User: My target is a DUF4365 domain-containing protein from Bacteroidota, possibly just one domain of it.

Target: MPNYPQRNENHVLENRSRNFLRRYLPQEWTSQDVEYDYGQDMLIEISENGEMRGLGLIIQLKASHTANVNPEFETLILRQQTYNYLWDRLEVVLLVKYVQEENEAYYKLLSEVQPPENPDQENFTIRIPKTNTISTLDWNVIVNYVREITDLKLNAVRNRRR

Starting minibinder: MMTEREQILEEMRAELESMLRKRERFERKLAAAGSKKERRELKRRFRKQKVEFRSRFAELAKRLSKADQ

Modelled complex:
């Protein structure tokens, strides 16, 4: 039994989760790993014919060794501070939960998450339907959403009146 | 007549514009605030506005996803 195993096991899980996700990301996209106190973020630049260079996507990636006991959904635990930070970002945020024993990941747009019932709680749990599998995700759906939301935000700035 | 999808996107635009105006108002009032008590109350009110916006926007996002099925 190794005397100092826990850090190595967490690094393996984190590496596996990033490797899994990168296998399914469109090859033309670029990604940057960013470490925050609350877990891994990936900064994604969506590449399309050069016209949409300003389209960004943030992926908040969490991982677990074992699946949730309820077969209908996975859980992703997020600190209230992290949730607030991500909502204040201009980029669209995709939450992703990798489950090592299934070798699968599940996804949900942050914009579909209702605010926590208690705004003072430190952590809250987000339920992700297990039908939302990364291995079957049509990434064009994400691109269209990112494009539409980015356009809405740009138009809101341009149409502002004082 | 607009489609359901287009109506949802228009509502999302309106929410974003409203929230932008509230943020600008908050920033002006915060810059003008003369006391720590005033700053705390302004921040509390703005946080409440953000929570309300997030709730409404989340409902619209779920409706948009459903309309795309």
């Amino acid at each position: 039994m190794p005397n100092y195993p826990q850090r190595n096991e967490n690094h393996v899980l984190e590496n596996r989760s990033r490797n899994f996700l990168r296998r399914y990301l469109p090859q033309e996209w670029t990604s940057q790993d960013v470490e925050y106190d609350y877990g891994q973020d990936m900064l994604i630049e969506i590449s399309e014919n050069g016209e949409m260079r300003g389209l960004g996507l943030i992926i908040q990636l969490k991982a677990s060794h074992t699946a949730n006991v309820n077969p209908e959904f996975e859980t992703l635990i997020l600190r209230q501070q992290t949730y607030n930070y991500l909502w204040d970002r201009l980029e669209v945020v995709l939450l992703v939960k990798y489950v090592q024993e299934e070798n699968e990941a599940y996804y949900k747009l942050l914009s579909e998450v209702q605010p926590p019932e208690n705004p003072d709680q430190e952590n809250f749990t987000i339920r992700i339907p297990k039908t939302n599998t990364i291995s079957t995700l049509d990434w064009n759906v994400i691109v269209n959403y990112v494009r539409e939301i980015t356009d809405l935000k740009l138009n809101a700035v341009r149409n502002r009146r004082r | 007549m607009m489609t359901e999808r287009e109506q949802i996107l228009e509502e999302m635009r309106a929410e974003l514009e409203s929230m932008l105006r509230k943020r600008e108002r908050f920033e002006r009032k915060l810059a003008a605030a003369g006391s720590k008590k005033e700053r705390r109350e302004l921040k509390r009110r703005f946080r409440k506005q953000k929570v309300e916006f997030r709730s409404r926007f989340a409902e619209l996002a779920k409706r948009l996803s459903k309309a795309d099925q």

What is the site like?

Advisor: It is mostly helical. The binder's first helix faces the target's Glu148 to Arg160 stretch, while its second faces Trp87, Asp88 and the Ser111 to Pro115 segment. All structures and binding effects here come from computation, not experiment.

User: Binder Ala58, in the second helix, rests against target Glu112 and Gln114. Would aspartate in its place help or hurt?

Advisor: It is predicted to hurt badly, leaving no reliable binding pose. Aspartate is probably too large here, and Glu112 may repel it.

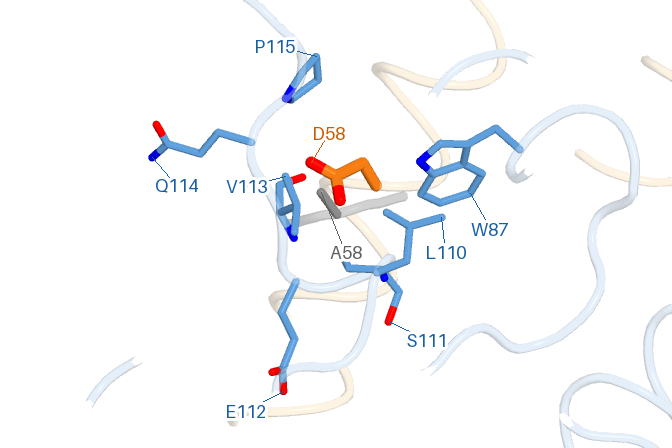
Aspartate (orange) in place of Ala58 (gray), with target residues including Glu112 and Gln114 in blue. Here and below, any dashes link polar atoms that lie close in one sampled model; the text follows the consensus of the predictions, so the two can differ.

User: What consequence do lysine in place of Arg23, alanine in place of Lys50 and proline in place of Ala61 have? Arg23 grazes target Asp88, Lys50 forms a salt bridge with it, and Ala61 meets target Ser111 and Glu112.

Advisor: Predicted binding becomes far weaker. Lys23 hydrogen-bonds to Asp88's backbone, Ala50 loses the salt bridge, and Pro61 meets target Tyr145. Proline may distort the second helix, though this round cannot separate the causes.

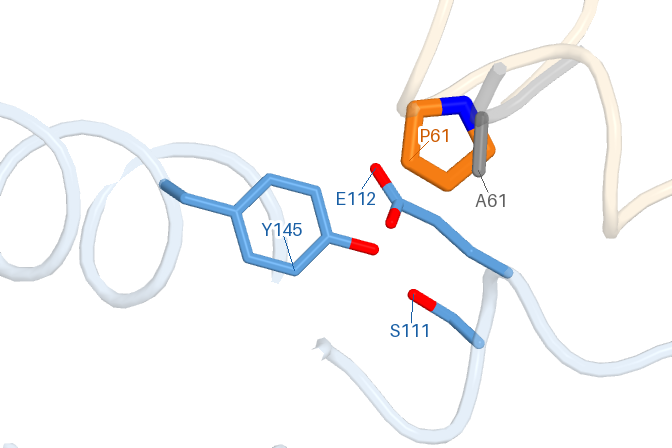
Proline in place of Ala61, with target Ser111, Glu112 and Tyr145.

User: Should I prioritize lysine in place of Glu59, which hydrogen-bonds to target Gln114?

Advisor: No particular reason; predicted binding is about the same. Lysine only brushes Gln114, suggesting that bond is dispensable. The starting design stays.

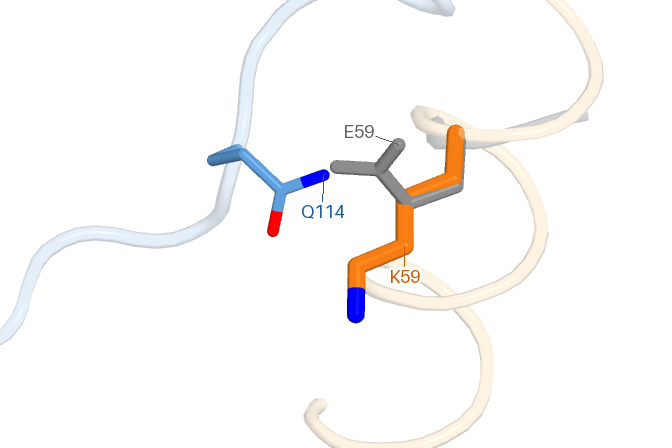
Lysine in place of Glu59, with target Gln114.

User: Would tyrosine in place of Leu16 help or hurt? That first-helix leucine lies against target Leu152 and Lys153.

Advisor: It helps, the prediction says. Tyrosine keeps both contacts and reaches target Ala156, so its ring probably covers more of that helix. This becomes the best design so far.

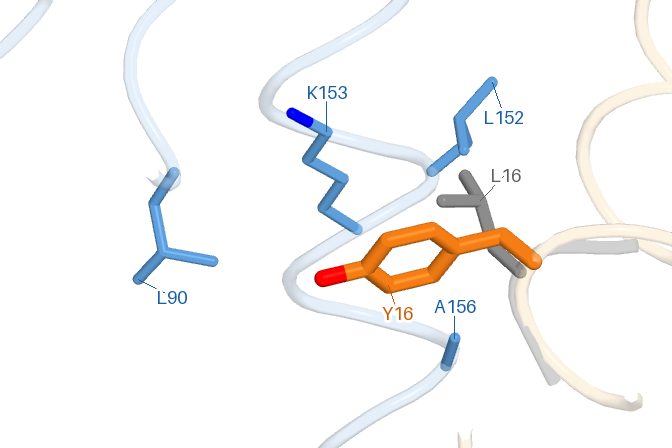
Tyrosine in place of Leu16, with target Leu152, Lys153 and Ala156.

User: Building on that, what does arginine in place of Val51 do? The valine touches target Pro115.

Advisor: Modelled binding hardly changes. Arginine keeps that contact, reaches target Glu117 and hydrogen-bonds to the backbone of neighboring Pro116. Immobilizing a flexible side chain may offset those gains. Val51 stays.

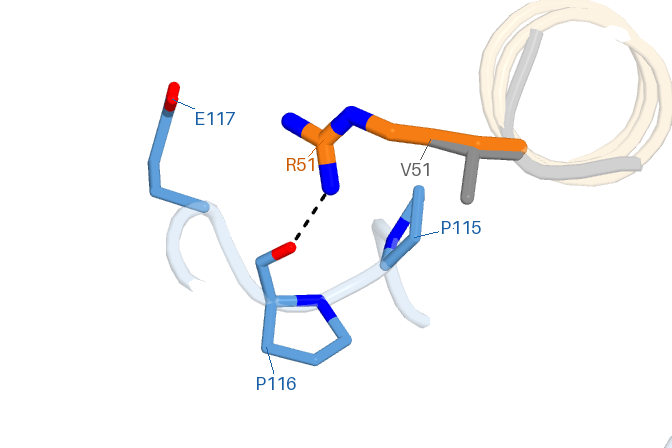
Arginine in place of Val51, with target Pro115, Pro116 and Glu117.

User: Should I prioritize glutamate in place of Tyr16, with methionines in place of Phe57 and Leu64? On the target, Tyr16 covers Leu152, Lys153 and Ala156, Phe57 meets Trp87 and Ser111, and Leu64 meets Tyr145.

Advisor: No, deprioritize it; predicted binding falls. Glu16 loses Ala156 and Met57 loses Ser111, while Met64 keeps Tyr145. Removing two aromatic rings plausibly loosens the packing.

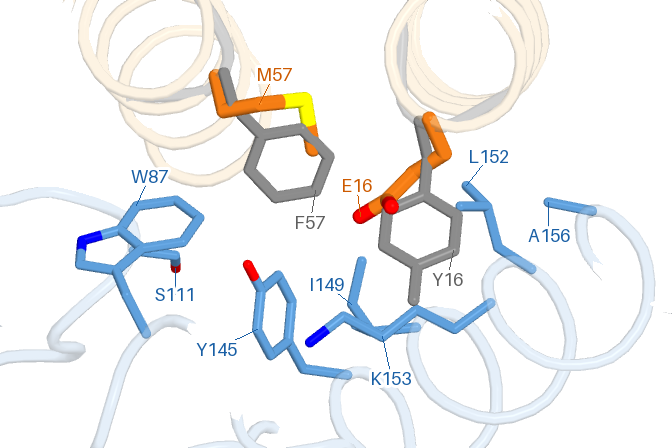
Glutamate in place of Tyr16 and methionine in place of Phe57, with target Trp87, Ser111, Leu152 and Ala156.

User: Would tyrosine in place of Arg5, isoleucine in place of Phe53 and leucine in place of Ala58 help or hurt? Arg5 pairs with target Glu148, Phe53 touches target Trp87, and Ala58 meets target Glu112 and Gln114.

Advisor: They are predicted to hurt greatly, and no dependable complex emerges. Crowding at position 58 would fit the aspartate result, but the other mutations may contribute.

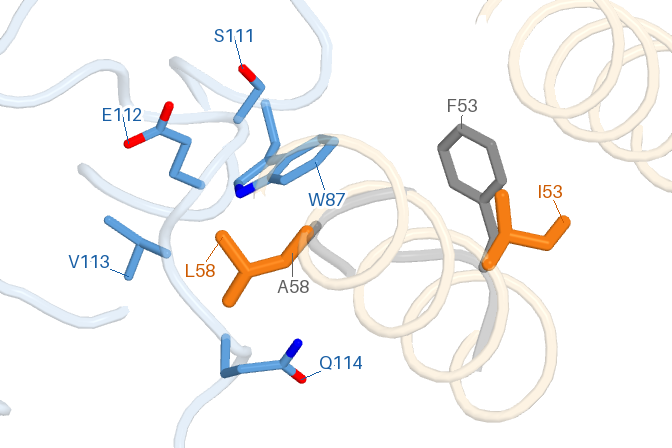
Leucine in place of Ala58 and isoleucine in place of Phe53, overlaid on the earlier design's pose, with target Trp87, Glu112 and Gln114.

User: What follows from glutamine in place of Tyr16, lysine in place of Leu20 and isoleucine in place of Leu64? On the target, Tyr16 covers Leu152, Lys153 and Ala156, Leu20 meets Ala156, Val157 and Arg160, and Leu64 meets Tyr145.

Advisor: Computed binding becomes much weaker. Gln16 keeps only Leu152, Lys20 trades its packing for a hydrogen bond to Ala156's backbone, and Ile64 makes no lasting contact. This target helix seems to prefer hydrophobic partners, although no mutation is isolated.

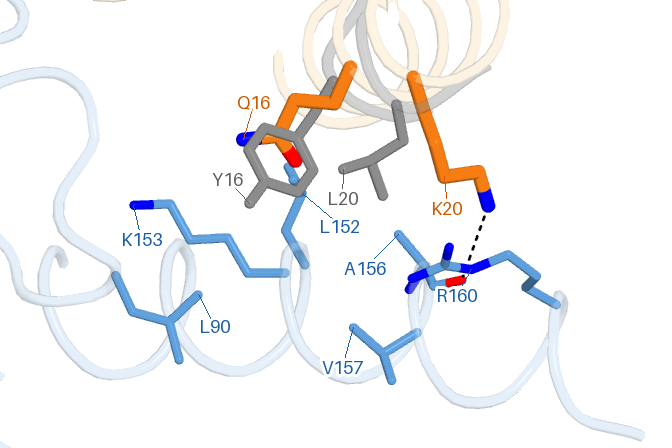
Glutamine in place of Tyr16 and lysine in place of Leu20, with target Leu152, Ala156 and Val157.

User: Should I prioritize glycine in place of Arg21, which leans on target Arg160?

Advisor: No particular reason; expected binding is similar. That contact mostly disappears, as does binder Tyr16's with target Leu152, so neither seems essential. The mutation is not adopted in this round.

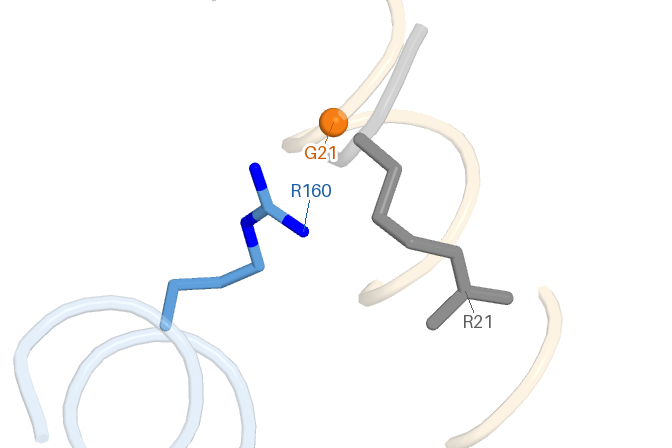
Glycine in place of Arg21, with target Arg160.

User: Would asparagine in place of Glu17 help or hurt? The glutamate touches target Ala156 and hydrogen-bonds to target Asn159.

Advisor: Neither, really, by the prediction. The shorter asparagine loses that bond and merely skims target Ala156 and Arg160. Perhaps water satisfies these polar groups equally well. Glu17 stays.

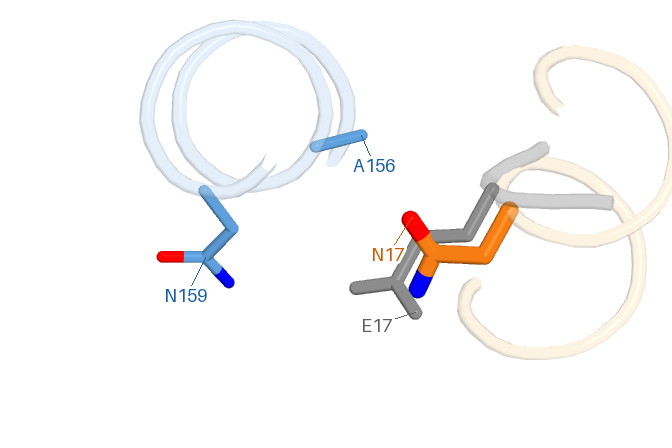
Asparagine in place of Glu17, with target Ala156 and Asn159.

User: What consequence does histidine in place of Arg23 have? The arginine just grazes target Asp88.

Advisor: Essentially none for predicted binding. Histidine finds no stable partner, but there is probably little to lose. Arg23 stays.

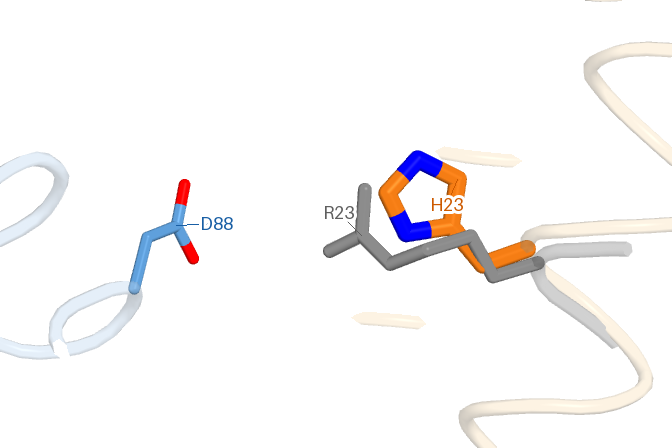
Histidine in place of Arg23, with target Asp88.

User: Should I prioritize aspartate in place of Glu24, which forms a salt bridge with target Arg160?

Advisor: Not especially; modelled binding holds level. Aspartate sits against Arg160 and keeps the bridge, so either acid apparently serves. Glu24 stays.

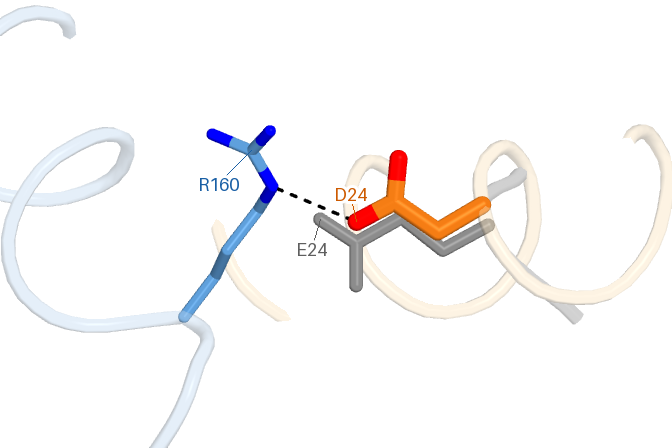
Aspartate in place of Glu24, with target Arg160.

User: Would methionine in place of Glu17, tyrosine in place of Glu24 and serine in place of Arg54 help or hurt? The glutamates engage target Ala156, Asn159 and Arg160. Arg54 lies against target Tyr83, Trp87 and Pro115, hydrogen-bonds to Asn84 and pairs with Asp88.

Advisor: They are expected to hurt severely, with no trustworthy pose remaining. Serine is too short to replace Arg54's network, a likely cause, though losing both acids could also matter.

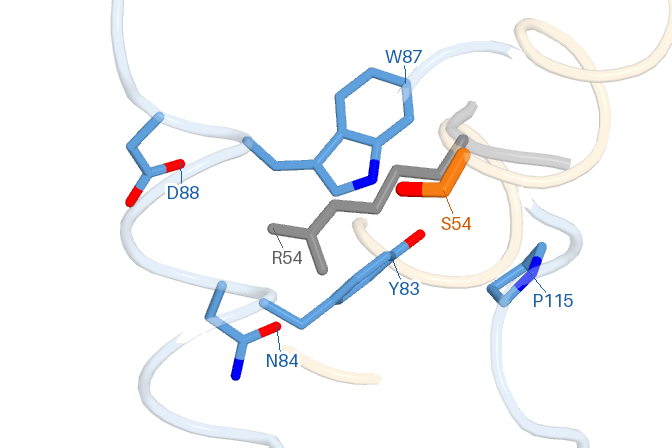
Serine in place of Arg54, with target Tyr83, Asn84, Trp87, Asp88 and Pro115.

User: What does tryptophan in place of Ala58, beside target Glu112 and Gln114, do?

Advisor: Predicted binding becomes far weaker, and the binder cannot be placed reliably. As with aspartate and leucine, lack of room is the simplest explanation.

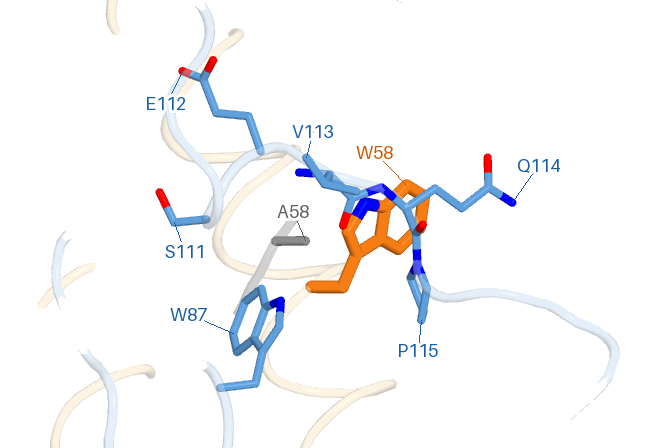
Tryptophan in place of Ala58, with target Trp87, Glu112 and Gln114.

User: Should I prioritize glutamine in place of Arg13, aspartate in place of Ser18 and glycine in place of Arg21? Arg13 touches target Leu152, Ser18 has no regular partner, and Arg21 meets target Arg160.

Advisor: Yes, prioritize it; predicted binding rises. Gln13 keeps Leu152, Asp18 stays unengaged, Gly21 scarcely reaches Arg160, and binder Glu17 gains packing against target Asn159. These contacts explain little, though reduced positive charge may suit the target's arginine-rich end. Gly21 alone is neutral, and the others are not tested separately. All three join Tyr16 in the best design so far.

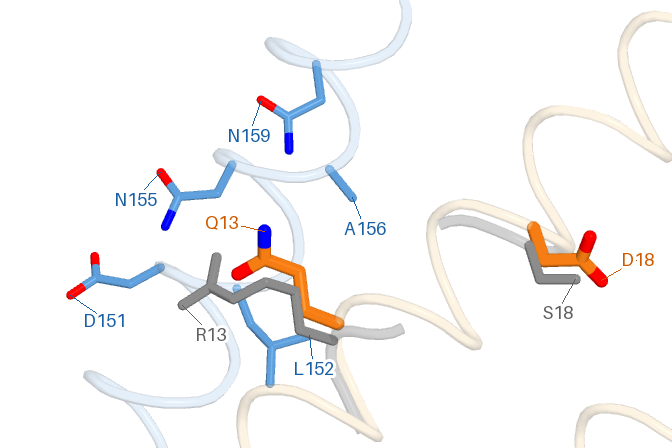
Glutamine in place of Arg13 and aspartate in place of Ser18, with target Leu152, Asn155 and Asn159.

User: Would lysine in place of Glu59 help or hurt now that the glutamate only brushes target Gln114?

Advisor: Neither, really; predicted binding stays similar. Lysine's contact is equally faint, again suggesting that charge matters little here. Glu59 stays.

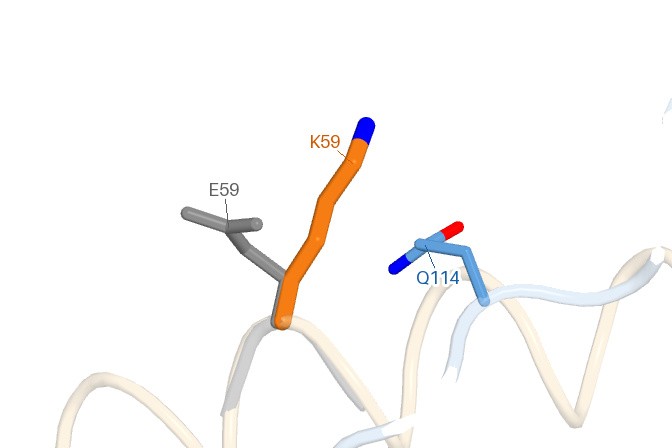
Lysine in place of Glu59, with target Gln114.

User: Which design comes out best overall?

Advisor: The one with Gln13, Tyr16, Asp18 and Gly21. Its interface is confidently modelled, and it is predicted to bind better than the start.

Sequence: MMTEREQILEEMQAEYEDMLGKRERFERKLAAAGSKKERRELKRRFRKQKVEFRSRFAELAKRLSKADQ

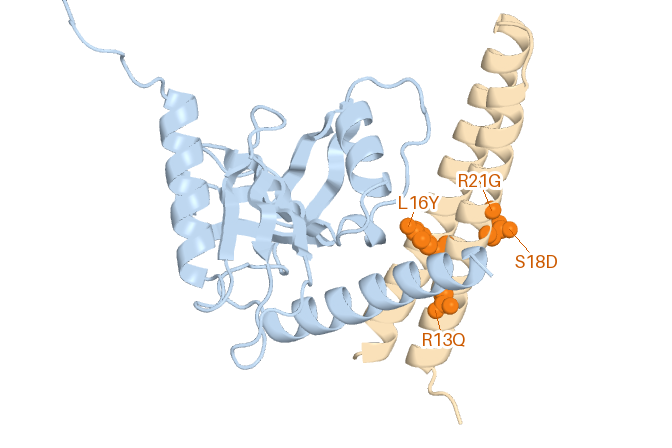
The final complex, with the target pale blue, the binder pale orange and changed side chains as orange spheres.

User: What does this target want from a binder?

Advisor: On the binder's first helix, the predictions favor tyrosine at 16 and a hydrophobic residue at 20 around target Ala156, with either acid at 24 facing target Arg160. Less positive charge on this helix may help.

On the second, they favor tiny Ala58 against target Glu112 and Gln114. They also favor keeping aromatic Phe53 and Phe57 on target Trp87, and basic Lys50 and Arg54 by target Asp88, although that evidence, like Leu20's, comes from combined mutations.

Extra polar contacts at 51 and a charge reversal at 59 bring no predicted gain. The predictions argue most clearly against enlarging residue 58, and more tentatively against proline at 61, shortening Arg54, or flexible polar side chains at 16 and 20.